The target is a helix-turn-helix transcriptional regulator from Rhizobium meliloti, and the binder is a 63-residue minibinder.

Target sequence: MRAFAQQGSTPKRGWLAAVFDRNLALAIEAMHAKAQIAWTVDELAKKAGMSRSAFAARFKVVVGQTPVAYLTEWRIHQAARLIERNADRLSVIARSIGYQSEAAFTKAFTKVMGIVPSEYRKRVSDTYGGSAAGVIAEMREAA

Starting design: SNYDLVFESREQLEIFIWAAGRKLKRELKKAKKSGDEKKLEEVRKMIREFLEIVEEQEKRLSS

Modelled complex:
């Protein structure tokens, strides 16, 4: 049985359930599986089985950001993991997550992470910011 | 309960953790910025609920 949100649910557990409703989950799963794909809102809406306008509106309400912003954050956190785990050139890493130029990658990375990728690499530490374990650790600290 | 979250795979659970966790992080930042202690406590309660769901589902999906 898939997770779903009850209509008219309270803001507590109901909103947590809404993040992973059946239709949005299909689009989110596609982005997570193939972050490098140049997903359009139309393509993600088709994955969700929704019209473009319905998908964009519901994704923003439920997830709390646009599909493009979500994909950007996911890509950048995956890149951060790659930087931490290997010595590949930044241009190679950028292409592996769907950026056509290192300049575009650097701009997006800096916006999401707050520092440029080369400085992030110099900092060198094991972090799990783009992983389930990293998210859980952050939430435990914030609780 | 109408709020029961059941994940079919660890992959689905991990996606939920990342997506819900990122939303909660944004809500926490907004609550701290507002200075509203009631809103902050509401977000902390949501975070505790999130952790309970994750723990429950990780145990259920364990092999």
């Amino acid at each position: 049985m898939r997770a779903f949100a009850q209509q008219g649910s309270t803001p507590k557990r109901g909103w947590l359930a809404a993040v992973f409703d059946r239709n949005l989950a299909l689009a989110i799963e596609a982005m997570h599986a193939k972050a490098q794909i140049a997903w359009t809102v139309d393509e993600l809406a088709k994955k969700a089985g929704m019209s473009r306008s319905a998908f964009a509106a519901r994704f923003k309400v439920v997830v709390g950001q646009t599909p493009v912003a979500y994909l950007t954050e996911w890509r950048i956190h995956q890149a951060a993991r790659l930087i931490e785990r290997n010595a590949d050139r930044l241009s190679v890493i950028a292409r592996s997550i769907g950026y056509q130029s290192e300049a575009a990658f650097t701009k997006a990375f800096t916006k999401v992470m707050g520092i440029v990728p080369s400085e992030y690499r110099k900092r060198v530490s094991d972090t799990y910011g783009g992983s389930a374990a990293g998210v859980i650790a952050e939430m435990r600290e914030a609780a | 309960s109408n709020y029961d979250l059941v994940f079919e795979s660890r992959e689905q659970l991990e996606i939920f953790i990342w997506a819900a966790g990122r939303k909660l992080k944004r809500e926490l930042k907004k609550a701290k910025k507002s200075g509203d202690e009631k809103k902050l406590e509401e977000v902390r309660k949501m975070i505790r609920e999130f952790l309970e769901i994750v723990e429950e589902q990780e145990k259920r999906l364990s092999s």

All structures and binding outcomes here come from computation, not measurement. Residues are the binder's unless marked as the target's.

The binder has an opening loop and two helices. On the first helix, Ile15, Phe16, Trp18 and Ala19 meet a largely hydrophobic surface that includes target Phe20, Tyr70 and Trp74, while Arg22 pairs with target Glu73. On the second, Met46 lies against target Trp15, and Ile47, Phe50 and Leu51 gather around target Met139. Each variant is compared with the template, the best design so far.

Q: What comes of asparagine in place of Leu5 and glutamate in place of Ala19?

A: The pair is predicted to impair binding. Leu5 rests on target Ala17 and Ala19 on target Tyr70, but the variant has no reliable pose. Either polar replacement may suit its nonpolar site poorly.

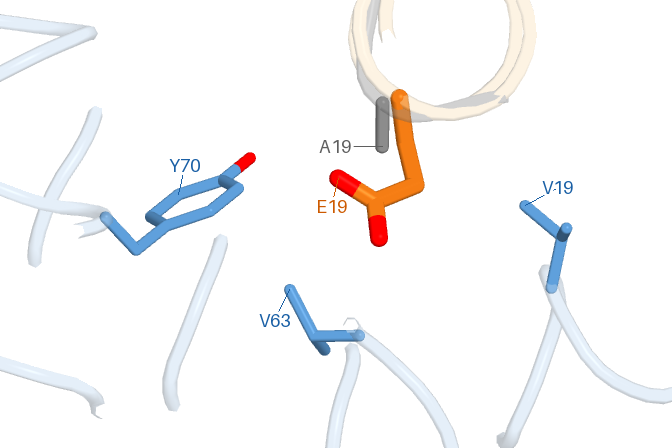
Glutamate in place of Ala19 near target Val19, Val63 and Tyr70, with the old side chain gray, the new one orange and the target blue. Only one of the repeated predictions is pictured each time, with dashes for its possible hydrogen bonds; the description keeps to bonds found in a majority of the models.

Q: What about lysine in place of Glu8 and isoleucine in place of Ala19?

A: The modelled interface deteriorates. No dependable pose emerges. Glu8 only grazes the target, so crowding beside target Tyr70 is a plausible cause, though the charge reversal could contribute.

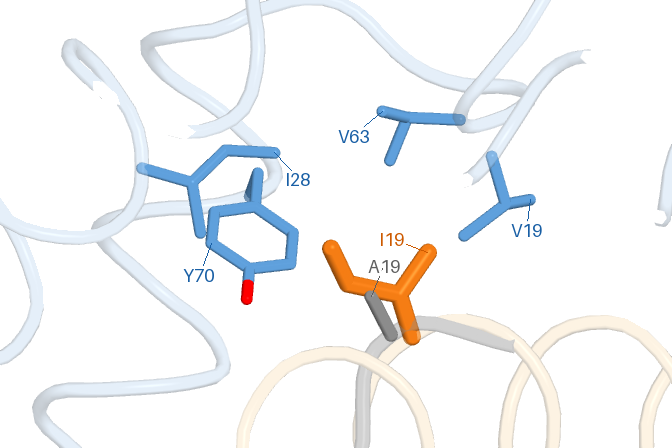
Isoleucine in place of Ala19, with target Val19, Ile28, Val63 and Tyr70.

Q: How does the loop take tyrosine in place of both Asn2 and Leu5?

A: These swaps are predicted to be tolerated, without clear gain, and the template stays. Tyr5 covers target Ala17 as leucine does, while Tyr2 merely brushes target Lys12.

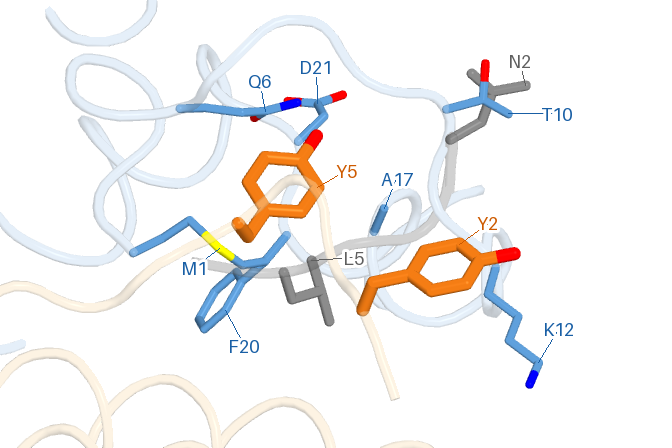
Tyrosine in place of Asn2 and Leu5, with target Lys12, Ala17 and Phe20.

Q: What follows from lysine in place of Glu14, arginine in place of Lys23 and Lys25, and glutamine in place of Phe50?

A: The set is predicted to be damaging. Its pose is uncertain. In the template, Glu14 touches target Ala132, Lys23 hydrogen-bonds to the backbone of target Val62, Lys25 pairs with target Glu138, and Phe50 covers target Met139. Losing that ring may matter, but no swap is isolated.

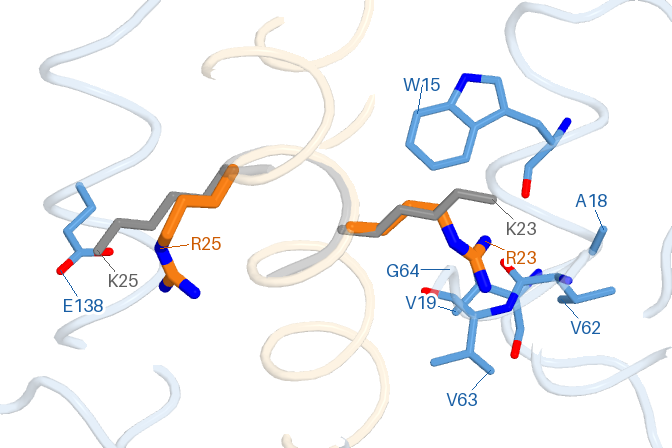
Arginine in place of Lys23 and Lys25, laid onto the earlier pose near target Trp15, Val62 and Glu138.

Q: And lysine in place of Arg22, alone?

A: This is predicted to impair binding. Arg22 forms a salt bridge with target Glu73, whereas the lysine variant cannot be placed confidently. Positive charge alone apparently does not reproduce arginine's fit.

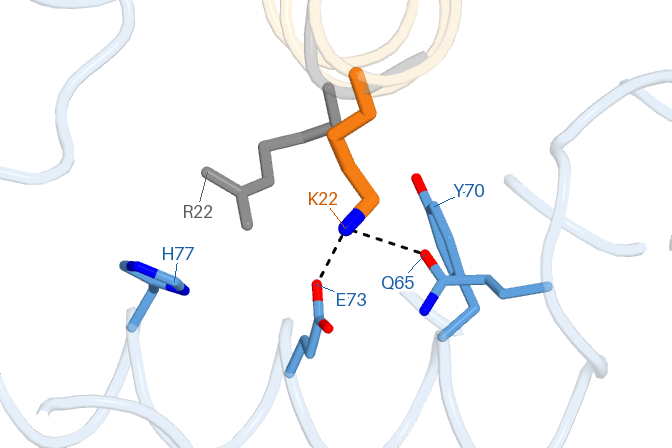
Lysine in place of Arg22, with target Gln65, Tyr70 and Glu73.

Q: What happens with proline in place of Gly21, glutamine in place of Arg22, histidine in place of Lys23 and phenylalanine in place of Leu24?

A: Together they are predicted to be damaging. No reliable pose remains for a stretch that otherwise meets target Trp15, Val62, Glu73 and Met139. Proline tends to disrupt helices, making it a suspect, though any of the swaps could contribute.

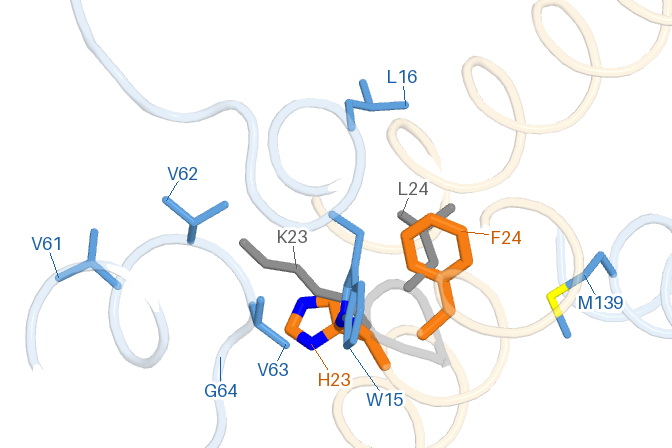
Histidine in place of Lys23 and phenylalanine in place of Leu24, with target Trp15, Val62 and Met139.

Q: How about tryptophan in place of Glu8, glutamine in place of Ile15, methionine in place of Ala20 and tyrosine in place of Leu51?

A: The modelled interface deteriorates. The pose becomes uncertain. Glutamine may be too polar where Ile15 nestles against target Phe20 and Ile28, and methionine may crowd target Leu16 and Val19, but these effects cannot be separated.

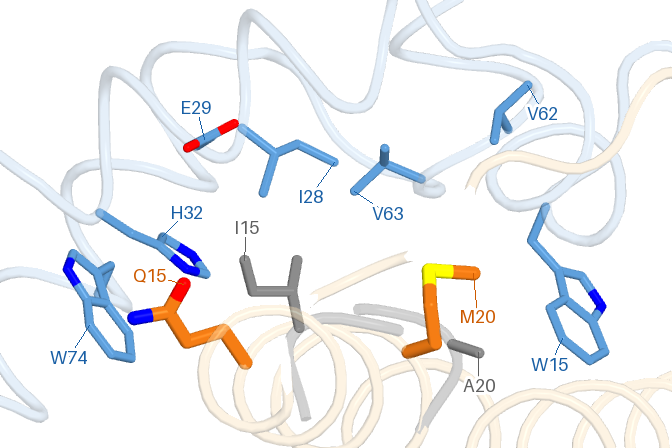
Glutamine in place of Ile15 and methionine in place of Ala20, with target Trp15, Ile28 and His32.

Q: What does glutamine in place of both Arg22 and Lys45 do?

A: It is predicted to improve binding, and this variant becomes the template. Gln22 gives up the salt bridge and only skims target Glu73, while position 45 has no steady contact either way. Lys25 now leans on target Glu138 and Met139. The bridge seems dispensable, but the contacts leave the gain largely unexplained.

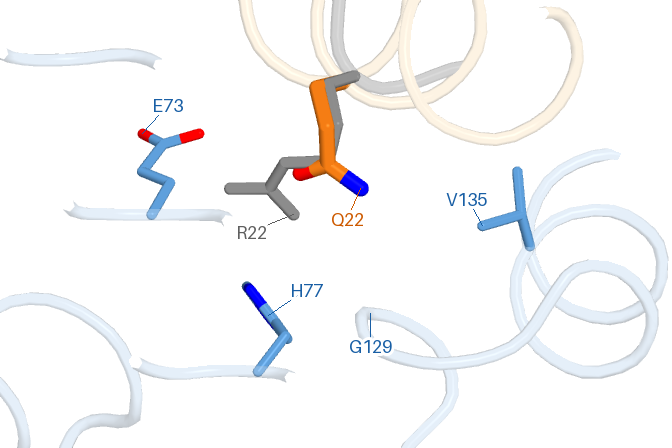
Glutamine in place of Arg22, with target Glu73, His77 and Val135.

Q: What is the effect of serine in place of Arg26?

A: The modelled interface improves, so serine is carried forward. Arginine hydrogen-bonds to target Gln65 and the backbone of target Val63; serine bonds to the backbone of target Gly64 instead. Lys23 loses its bond to target Val62, but Ala19 gains target Ile28 and Gln22 gains target Tyr70. A short side chain may let the helix settle beside this target loop.

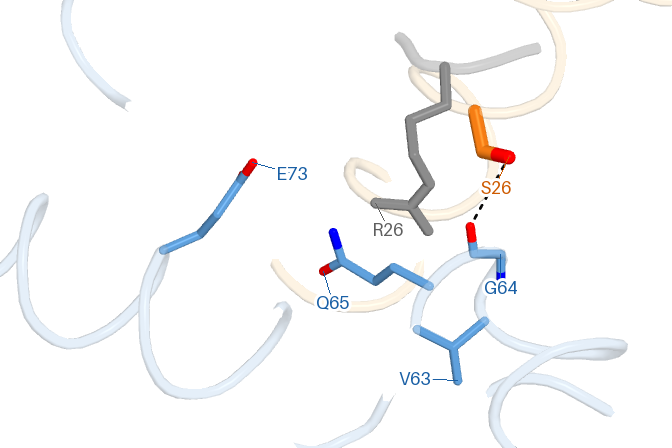
Serine in place of Arg26, with target Val63, Gly64 and Gln65.

Q: How do asparagine in place of Leu24 and tyrosine in place of Leu51 fare?

A: They are predicted to impair binding severely. Leu24 sits between target Trp15 and Met139, whereas asparagine scarcely reaches the methionine. Tyr51 adds hydrogen bonds to the backbone of target Met139 and Arg140, but Gln12 loses its bond to target Glu29. The new bonds probably cannot repay the lost hydrophobic packing.

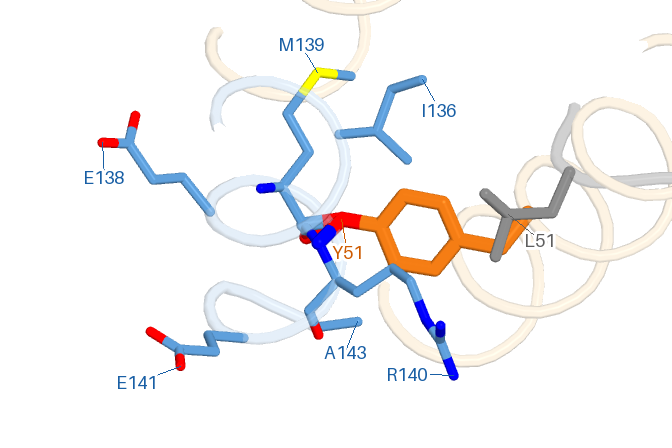
Tyrosine in place of Leu51, with target Ile136, Met139 and Arg140.

Q: What about isoleucine in place of Ser9?

A: The modelled interface deteriorates sharply. Serine has no steady target contact; isoleucine finds target Gln7, but the binder shifts, pulling Leu5 off target Leu16 and Ala17, and Phe7 off target Phe20. Serines just before a helix often cap it, a role isoleucine could not fill.

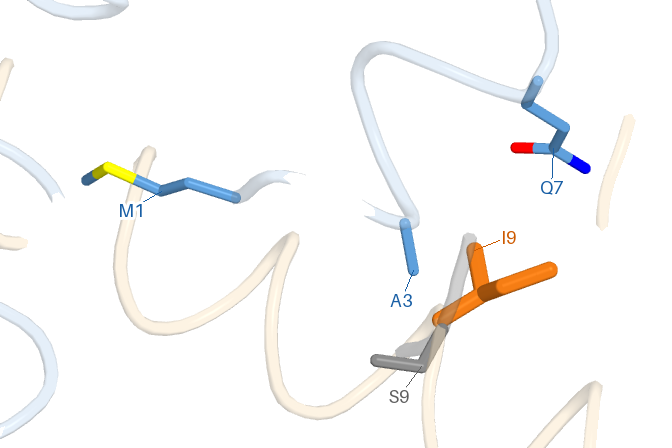
Isoleucine in place of Ser9, with target Met1, Ala3 and Gln7.

Q: What results from asparagine in place of Leu24 and methionine in place of Ser26?

A: This pair is predicted to be damaging. Asn24 keeps target Met139 but loses target Trp15, and Met26 touches target Gly64 without serine's hydrogen bond. The pose shifts, detaching Leu5 and Phe7 from their partners. Either swap could be responsible.

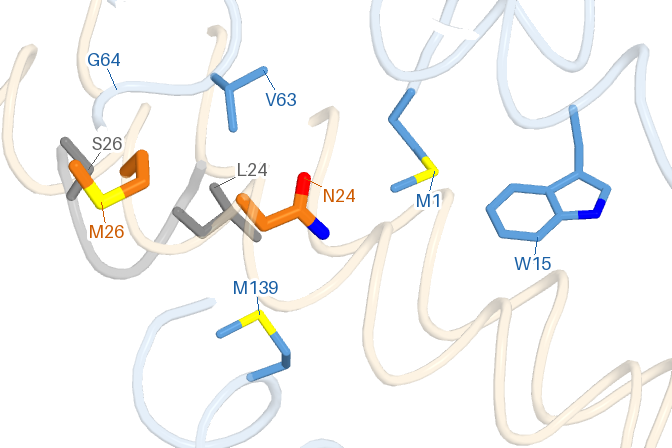
Asparagine in place of Leu24 and methionine in place of Ser26, with target Trp15, Gly64 and Met139.

Q: And leucine in place of both Ala19 and Phe50?

A: The variant is predicted to impair binding greatly. It has no trustworthy pose. Leucine may overfill alanine's space by target Ile28 and Tyr70, or underfill phenylalanine's among target Trp15, Leu16, Val135 and Met139.

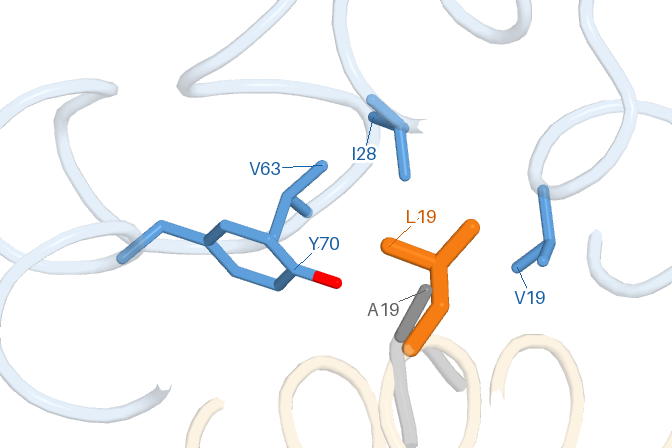
Leucine in place of Ala19, with target Val19, Ile28, Val63 and Tyr70.

Q: What does leucine in place of Glu58 bring?

A: Predicted binding is essentially unchanged, and the template stays. Both side chains only graze target Ile136, probably too peripherally for hydrophobicity to help. A new salt bridge from Glu55 to target Arg140 brings no clear gain.

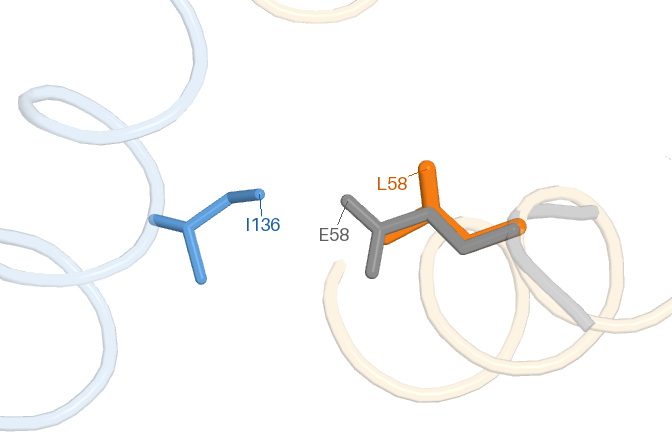
Leucine in place of Glu58, with target Ile136.

Q: What comes of glutamine in place of Glu8, Trp18 and Glu49, with tyrosine in place of Phe16?

A: The modelled interface deteriorates. The binder adopts a different pose. Trp18 lies among target His32, Tyr70, Trp74 and His77, whereas Gln18 hydrogen-bonds to target Arg81. Tyr16 trades target Leu16 and Phe20 for target Trp15. Losing the ring at 18 may remove an anchor, though the other swaps cloud this.

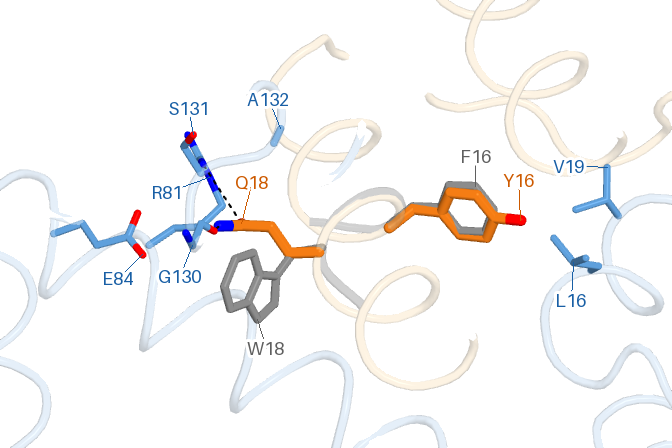
Glutamine in place of Trp18 and tyrosine in place of Phe16, with the old binder laid onto the new pose near target Leu16, Arg81 and Ser131.

Q: How does leucine in place of Met46 fare?

A: It is predicted to be highly damaging. Methionine lies against target Trp15, and with leucine no confident placement is found. A flexible, sulfur-bearing chain may fit the indole ring in a way branched leucine cannot.

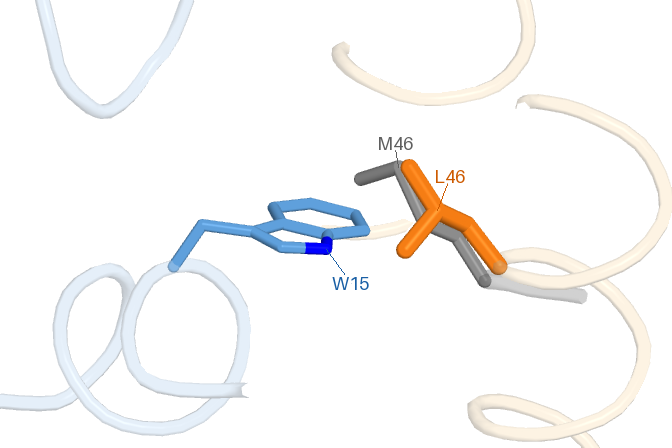
Leucine in place of Met46, with target Trp15.

Q: What about phenylalanine in place of Trp18 and glutamine in place of Glu49?

A: The pair is predicted to be advantageous and joins the template. Phe18 gives up target Val135 but keeps target His32, Tyr70, Glu73, Trp74 and His77, so a smaller ring seems sufficient. Gln49 retains the hydrogen bond to target Trp15 while leaving target Lys12. Neither swap can claim the gain alone.

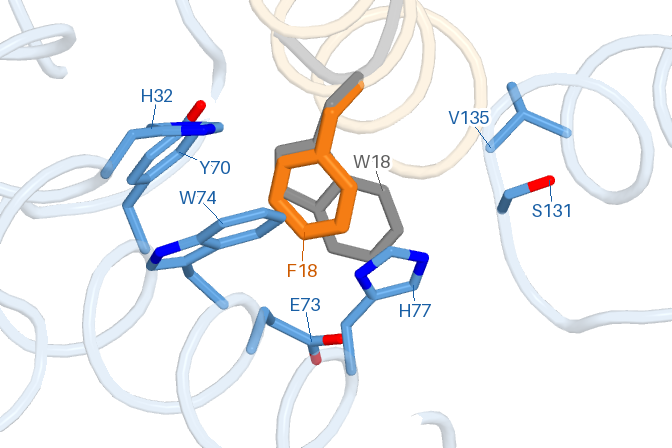
Phenylalanine in place of Trp18, with target His32, Tyr70, Trp74 and His77.

Q: What happens with asparagine in place of Val6, lysine in place of Gly21, valine in place of Ile53 and aspartate in place of Glu55?

A: The modelled interface improves, and all are kept. Where glycine hardly meets the target, Lys21 lies along target Val135 and forms a salt bridge with target Glu138. Val53 rests on target Leu16, which isoleucine only brushes. Positions 6 and 55 make no steady contact, and Ile17 loses target Ala132 and Ile136. Lysine is a plausible contributor, but is not tested alone.

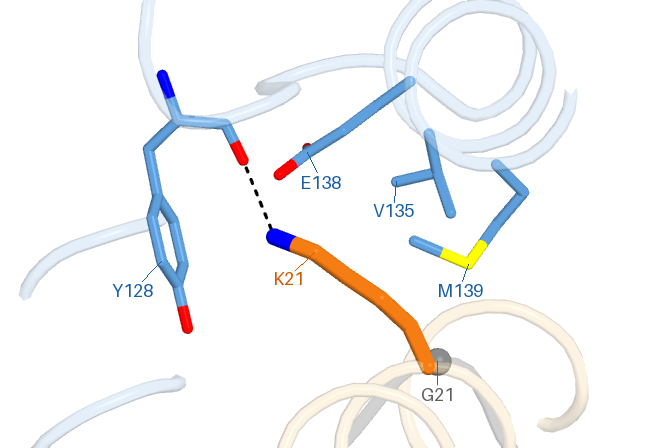
Lysine in place of Gly21, with target Val135, Glu138 and Met139.

That variant is the best overall, with a confidently modelled interface and predicted binding far better than the starting design's. It carries Asn6, Phe18, Lys21, Gln22, Ser26, Gln45, Gln49, Val53 and Asp55.

Final design: SNYDLNFESREQLEIFIFAAKQKLKSELKKAKKSGDEKKLEEVRQMIRQFLEVVDEQEKRLSS

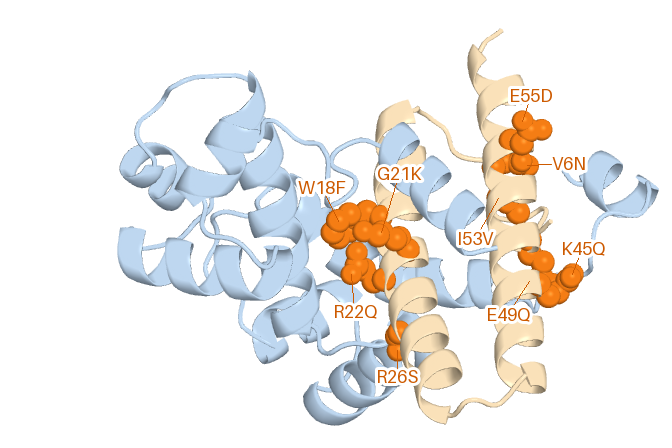
The final complex, with the target pale blue, the binder pale orange and side chains that differ from the start as orange spheres.

For this target, the predictions favor a hydrophobic core: Phe7, Ile15 and Phe16 around target Phe20, an aromatic ring at 18 among target His32, Tyr70 and Trp74, and a small Ala19 against target Tyr70. Leu24 and Phe50 span target Trp15 and Met139, with methionine at 46 against the tryptophan.

Around that core, the favored design has lysine at 21 for target Glu138, neutral glutamine at 22, Lys23 and a short Ser26 bonding to the backbone of target Val61 and Gly64 respectively, and Lys25 paired with target Glu73.

Single swaps argue against isoleucine at 9, lysine at 22 and leucine at 46. Less directly, combined swaps argue against larger residues at 19, proline within the first helix, and polar side chains at 15, 18, 24 or 50.